An aspartate flanked by a tryptophan and a tyrosine on a short strand was the landmark of this site on the target, an LTD domain-containing protein. Around it lay loops rich in methionine, valine and glycine, and a largely hydrophobic helix.

Target sequence: MTLAFLILISQLPNVTEGGILSVEDVVINEFMAQPRSSVTEADGEWIELYNNTDEWVNLADWMLSNSYGESVVLSTYLLPPEGYFVICGCSDQTQNGGVVTNQVFGDFRIRESGGIALYNSSRSIVDCIEYDGGWPVMPGVSCERINPGWVSNSSSSWDYCTVVFGMGDMGTPGSQNSVYQNSFAQNSWAFIKAFVQ

Starting minibinder, 79 residues: MSFESFILALTEEEFEEYLNLRMAHYLARYGEPALTEEQRERLEELQRKIKAVADPEDIRAMERILELRARRLRERARQ

Here is the predicted structure of the unmutated complex.
Amino acid sequence: MTLAFLILISQLPNVTEGGILSVEDVVINEFMAQPRSSVTEADGEWIELYNNTDEWVNLADWMLSNSYGESVVLSTYLLPPEGYFVICGCSDQTQNGGVVTNQVFGDFRIRESGGIALYNSSRSIVDCIEYDGGWPVMPGVSCERINPGWVSNSSSSWDYCTVVFGMGDMGTPGSQNSVYQNSFAQNSWAFIKAFVQ
Amino acid sequence: MSFESFILALTEEEFEEYLNLRMAHYLARYGEPALTEEQRERLEELQRKIKAVADPEDIRAMERILELRARRLRERARQ
């Protein structure tokens, strides 16, 4: 991880500001670091962005970067309010494990650990995560953000997906996360108890 | 590793029921009520359907995922 990336993460203001939405509140919402249903691992790695605003956001010239010196510049796309945008290693669903893809990464890789940052067209940081072995990253299972308004760079804001999709991985590319909870509920065990009775 | 066999073995409703019963089973370890006899019997029934189709390694992986989710849910609830 580069020193510049560590400095950028340290400047991200997401610790005490829960529930605050910005005009460009587009978040990293889900990622698949270790796909098992794709032809190659690189083909089936993906990131999902979510528009956590009530406005349309133009993704033109936005950028994803990682802590390994790789980046991908996003093409023009008008992301609707509460819409999803999926970047994947390959757009061919027979090769990528069944992921409906909006854009392809190129040389950008999602690894088992590291940093990922999202920048707007002015190169201001919009969202950032630094994940490691304490995060819910597991082979064949996407790492899902529980609530788009929660602190992004905290492992407790994420959990394992439990929806089977495509060719047998677990993930919700392009749709609401299986772990989603509103801003009220940080735990879903009360809900599970009511359901199971 | 592939979880497709689970949705081949169970309907969507049965799979959701399985997830909820497994989660409740793990949460009992942290002081939540144990499954009732009826719930335990239902969980065993769903597990038999899964075992008839799914690879044992995939079953172990699913159980591990659900155990980890229960623990993370418990940890979040204590904060």

Every structure and effect here came from a computed assessment of the interface, not from measurement.

At the start, the binder's fourth helix lay along that strand, with Arg72 and Arg76 forming salt bridges to the aspartate, target Asp159. Binder Phe3, Ile7 and Phe15 gathered around target Val164. Each round mutated the best design so far, called the reference, and was compared with it.

In round 1, the I7P variant showed greatly reduced predicted binding. Ile7, in the binder's first helix, had rested against target Val164, and with proline the binder could not be placed reliably. Proline lacks a backbone amide hydrogen, so it probably disturbed the helix as well as the packing.

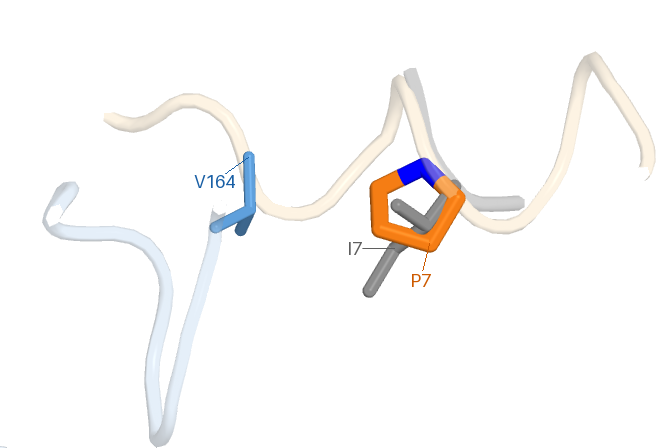
I7P beside target Val164, with the old side chain gray, the new one orange and the target blue. These views use one predicted model apiece and draw its polar contacts as dashes; the text counts only contacts that most of the models share.

Round 2 combined I65V and L73Q, which on this prediction would make binding stronger. Both sat in helix 4. Val65 kept isoleucine's contacts with target Met138 and Tyr160 and added Met170, while Gln73 gave up leucine's packing against target Ser188 and Trp189. The binder shifted, its Leu27 leaving Trp189 and its Arg69 gaining hydrogen bonds to target Ser178 and the Tyr160 backbone. That reseating may explain the gain, and both mutations were kept.

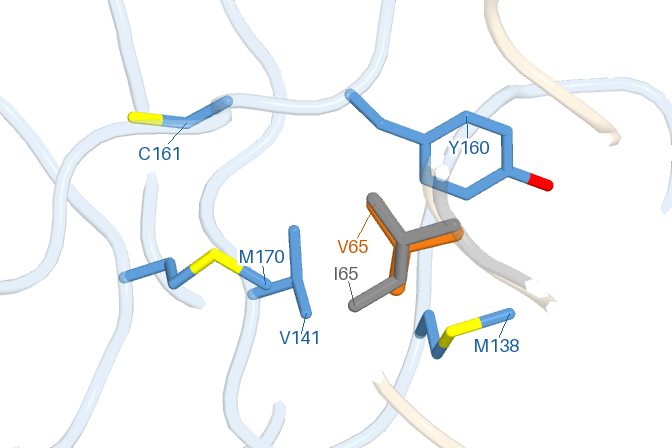
I65V among target Met138, Val141, Tyr160 and Met170.

For round 3, the model said S2N with Y30M strengthened the interface. Binder Ser2 had only grazed target Met167 and Gly168, whereas the longer Asn2 hydrogen-bonded to target Ser37 and the Met167 backbone and lay against Gly168. Position 30, in helix 2, made no lasting contact either way. The binder also moved, settling Leu19 onto target Thr162. The asparagine was the likelier contributor, though it was not tested alone. The pair entered the reference.

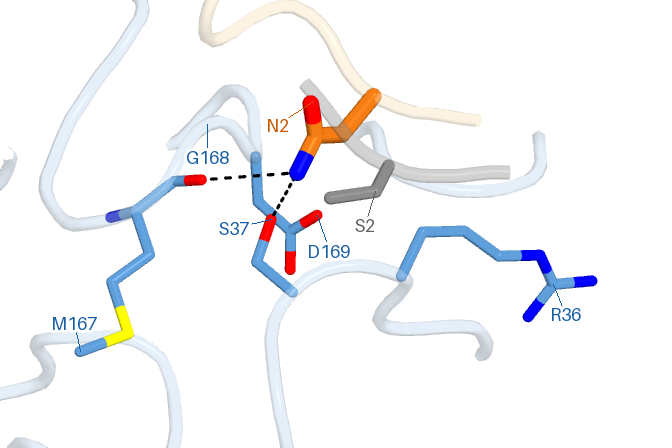
S2N near target Ser37, Met167 and Gly168.

Round 4's E4P and L68F variant showed far weaker predicted binding and was dropped. Binder Glu4 had skimmed target Met167 and Gly168, and Leu68 had leaned on target Tyr160. No dependable complex emerged afterward. Proline might have distorted the start of helix 1, or phenylalanine might have crowded the strand.

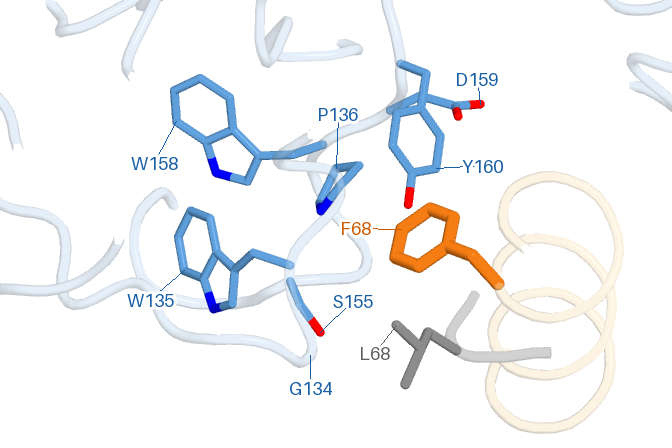
L68F near target Pro136, Trp158 and Tyr160.

Round 5 tried M1V and N2L, which by this prediction would make binding much weaker. Binder Met1 had hardly engaged target Arg36, but Asn2 had made hydrogen bonds that a leucine side chain cannot. Losing them plausibly explained why the binder's placement became uncertain, although the valine could have contributed. The reference stood.

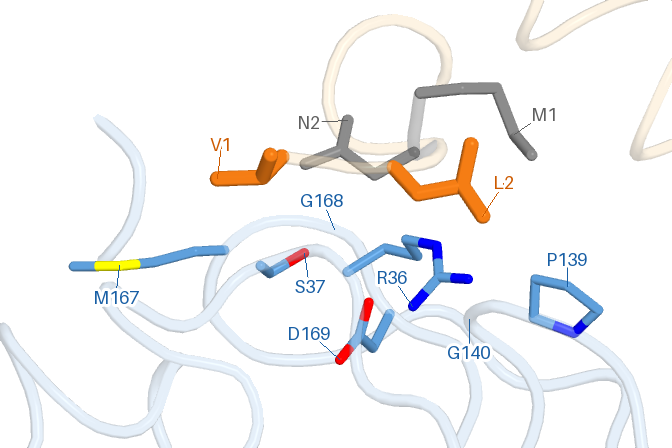
M1V and N2L laid onto the earlier pose, near target Arg36, Ser37 and Met167.

In round 6, the model indicated that I7V with M62Q weakened the interface. Binder Val7 still met target Val164, and Gln62 still met target Met170, in a shifted pose. Since the partners were the same, the contacts did not explain the loss. A smaller side chain at 7 and a more polar one at 62 may have covered these greasy residues less well. Neither was kept.

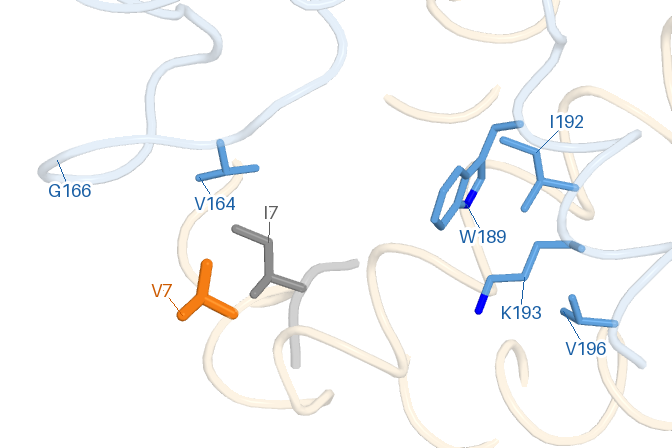
I7V with target Val164, Gly166, Trp189 and Ile192.

The N20Q variant of round 7 showed essentially unchanged predicted binding. In the reference, Asn20 of binder helix 2 had no consistent partner. The longer glutamine reached target Gln186 as the binder shifted, but this polar contact apparently added little, and Asn20 stayed.

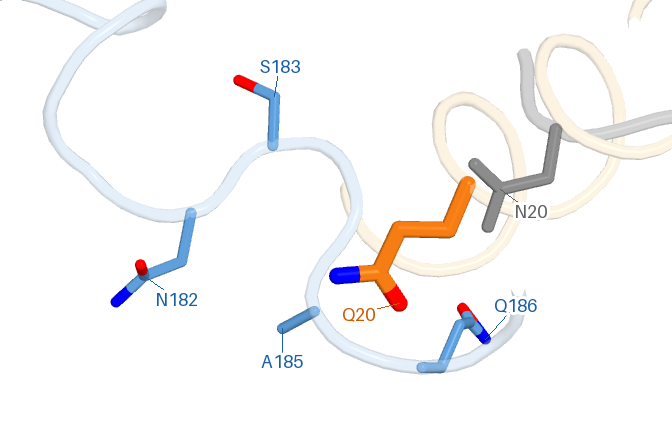
N20Q near target Asn182, Ser183, Ala185 and Gln186.

Round 8 brought L19K and L68K, which as modelled would make binding far weaker. The binder's leucines had covered target Thr162 and Tyr160, respectively, and the variant found no convincing fit. Partly burying a charge is costly, which could have applied at either position. Both mutations were discarded.

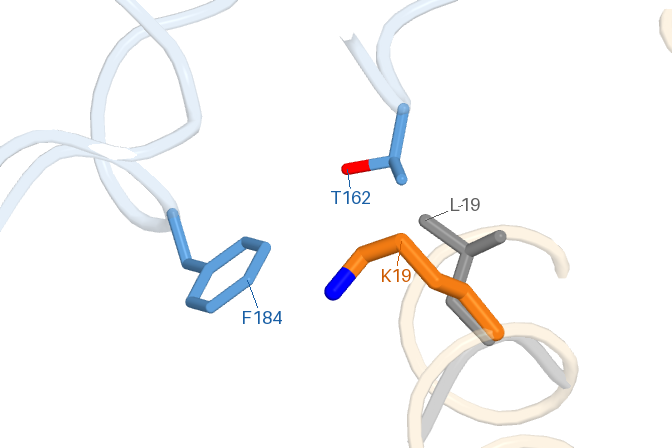
L19K laid onto the earlier pose, beside target Thr162 and Phe184.

According to the model, E12D in round 9 strengthened the interface. Neither glutamate nor aspartate at this position in binder helix 2 touched the target consistently, so the contacts offered no explanation. An effect on the binder's own conformation was possible. Asp12 was carried forward.

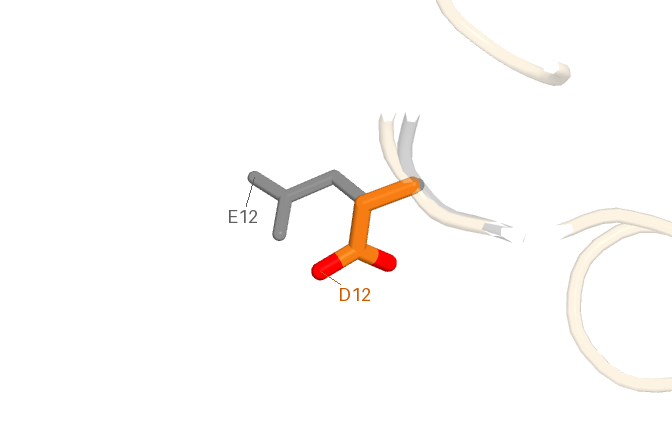
E12D with the old binder laid onto the new pose and no target residue close enough to draw.

In round 10, the E4K and L19V variant showed improved predicted binding. Where binder Glu4 had merely brushed the target loop, Lys4 hydrogen-bonded to the Gly166 backbone and lay along Met167, as suits a long side chain with a nonpolar stem. Binder Val19 still touched target Thr162, now joined by Leu66. Binder Arg69 traded its hydrogen bond to target Ser178 for a salt bridge with Asp159, and Phe3 lost a contact with target Val141. Either the loop contacts or the new bridge could have driven the gain. This became the reference.

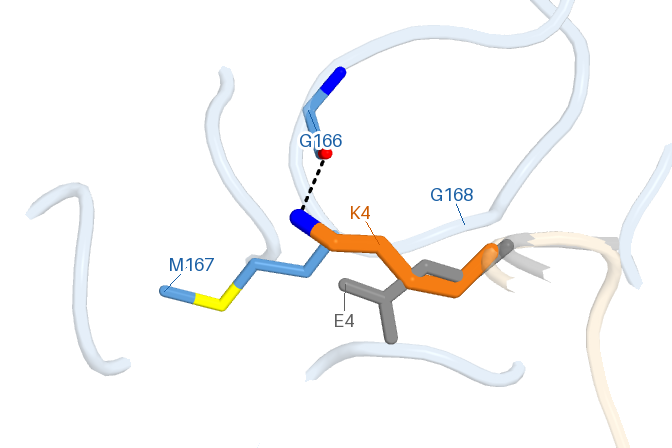
E4K beside target Gly166, Met167 and Gly168.

Round 11 paired F3I with Q73D, which on this prediction would weaken binding sharply. Binder Phe3 had spanned target Val164 and Met170 while pairing backbones with Gly168, and Gln73 by now hydrogen-bonded to target Ser188. The variant had no trustworthy pose. Isoleucine may have filled the ring's space poorly, or Asp73 may have been repelled by nearby target Asp159. The reference was retained.

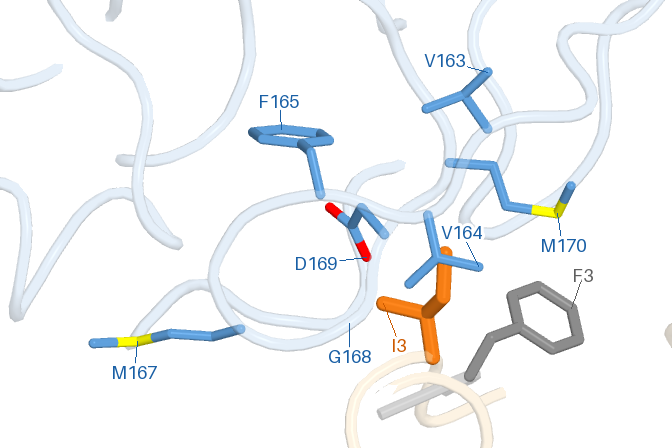
F3I laid onto the earlier pose, near target Val164, Gly168 and Met170.

For round 12, the model said F15I with Q73L left the interface about as strong as before. Binder Leu73 exchanged glutamine's hydrogen bond for packing across target Ser188, Phe191 and Ile192, while Ile15 scarcely reached target Val164, which phenylalanine had covered. Binder Phe3 regained target Val141 and Arg76 bonded to target Gln181, but Lys4 lost its bond to Gly166 and Val19 left Thr162. Gains and losses seemed to cancel, and neither mutation was adopted.

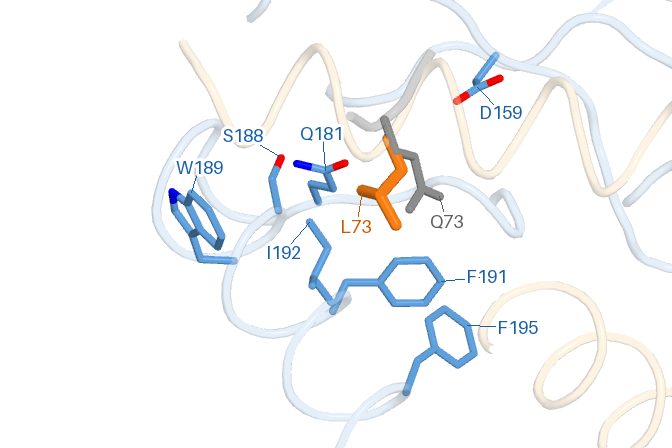
Q73L near target Ser188, Phe191 and Ile192.

Round 13's N2E and R76V variant showed severely reduced predicted binding. It replaced both binder Asn2, with its hydrogen bonds to the target loops, and Arg76, which had rested on target Ile146 and paired with Asp159. No reliable arrangement was found. Either loss could have been responsible, and the variant was set aside.

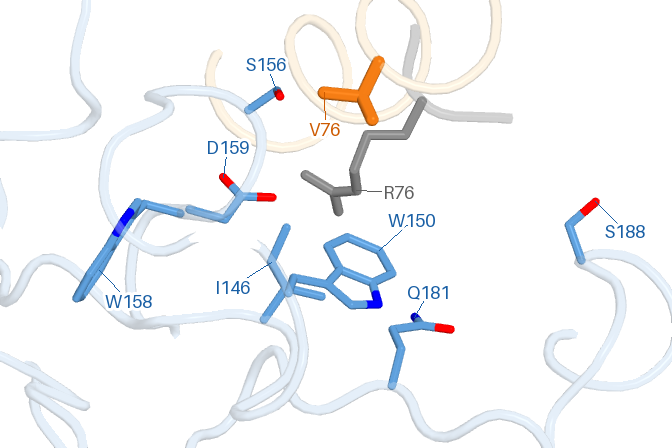
R76V near target Ile146, Trp158 and Asp159.

Round 14 tested R76Q alone, which by this calculation would make binding weaker. Binder Gln76 lost the salt bridge to target Asp159 and made only glancing contact with Ile146, Ser156, Trp158 and Gln181. This suggested that arginine's charge and reach mattered beyond simple polarity, and Arg76 remained.

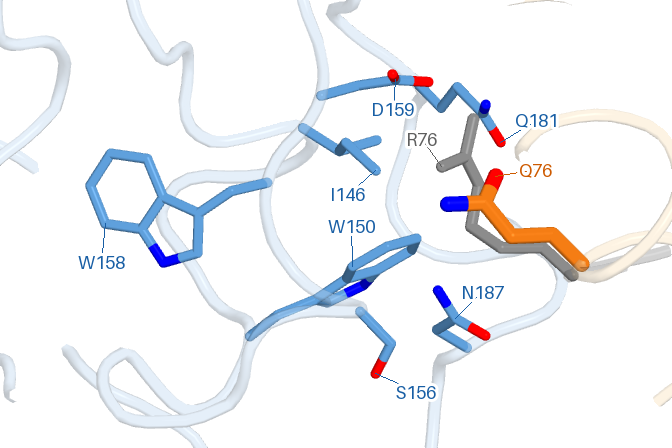
R76Q among target Ile146, Ser156, Asp159 and Gln181.

In round 15, the model said A34E with R69I greatly weakened the interface. Ala34, in a binder loop, had no regular target partner, whereas Arg69 had paired with target Asp159, bonded to the Tyr160 backbone and touched Thr162 and Val179. The variant could not be positioned with confidence. Isoleucine's side chain can make neither polar interaction, so it was the likelier cause, though not isolated. Neither mutation was kept.

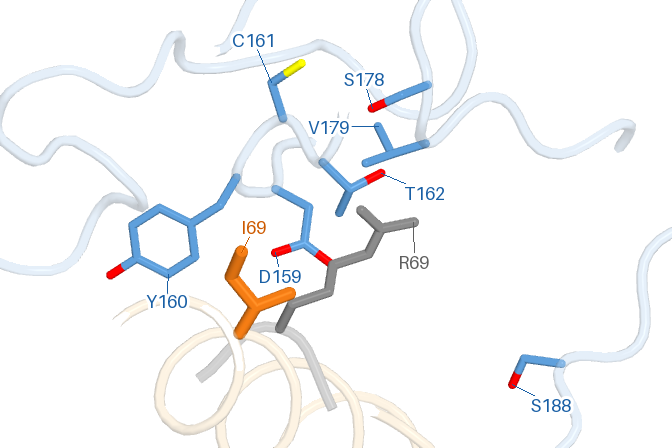
R69I near target Asp159, Tyr160, Thr162 and Val179.

The best design was therefore the one from round 10, carrying S2N, E4K, E12D, L19V, Y30M, I65V and L73Q. Its interface was confidently modelled, and its predicted binding was far better than the starting design's.

Final sequence: MNFKSFILALTDEEFEEYVNLRMAHYLARMGEPALTEEQRERLEELQRKIKAVADPEDIRAMERVLELRARRQRERARQ

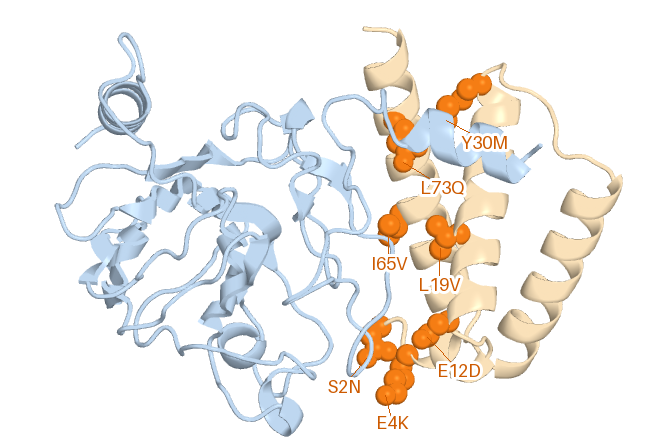
The whole final complex, with the target pale blue, the binder pale orange and the side chains that differ from the start as orange spheres.

Overall, the predictions favored a binder with arginines at 69, 72 and 76 around target Asp159, although only Arg76 was tested alone and Arg72 was never varied. Beside them they favored nonpolar side chains at binder 19, 62, 65 and 68, covering target Thr162, Met170, Met138 and Tyr160, with valine sufficient at 19 and 65. At the target loop from Val164 to Met170, the preferred arrangement was binder Phe3 and Ile7 for packing, with Asn2 and Lys4 hydrogen-bonding to exposed backbone. Binder helix 2 and Gln39 covered the target's hydrophobic helix, a region little explored here. There was some latitude at binder 20, and at 15 and 73 when changed together.

The changes to avoid, mostly judged from paired mutations, were proline in helix 1, leucine or glutamate at 2, smaller side chains at 3 and 7, lysine at 19 or 68, glutamine at 62, phenylalanine at 68, aspartate at 73, and loss of an arginine that reached target Asp159.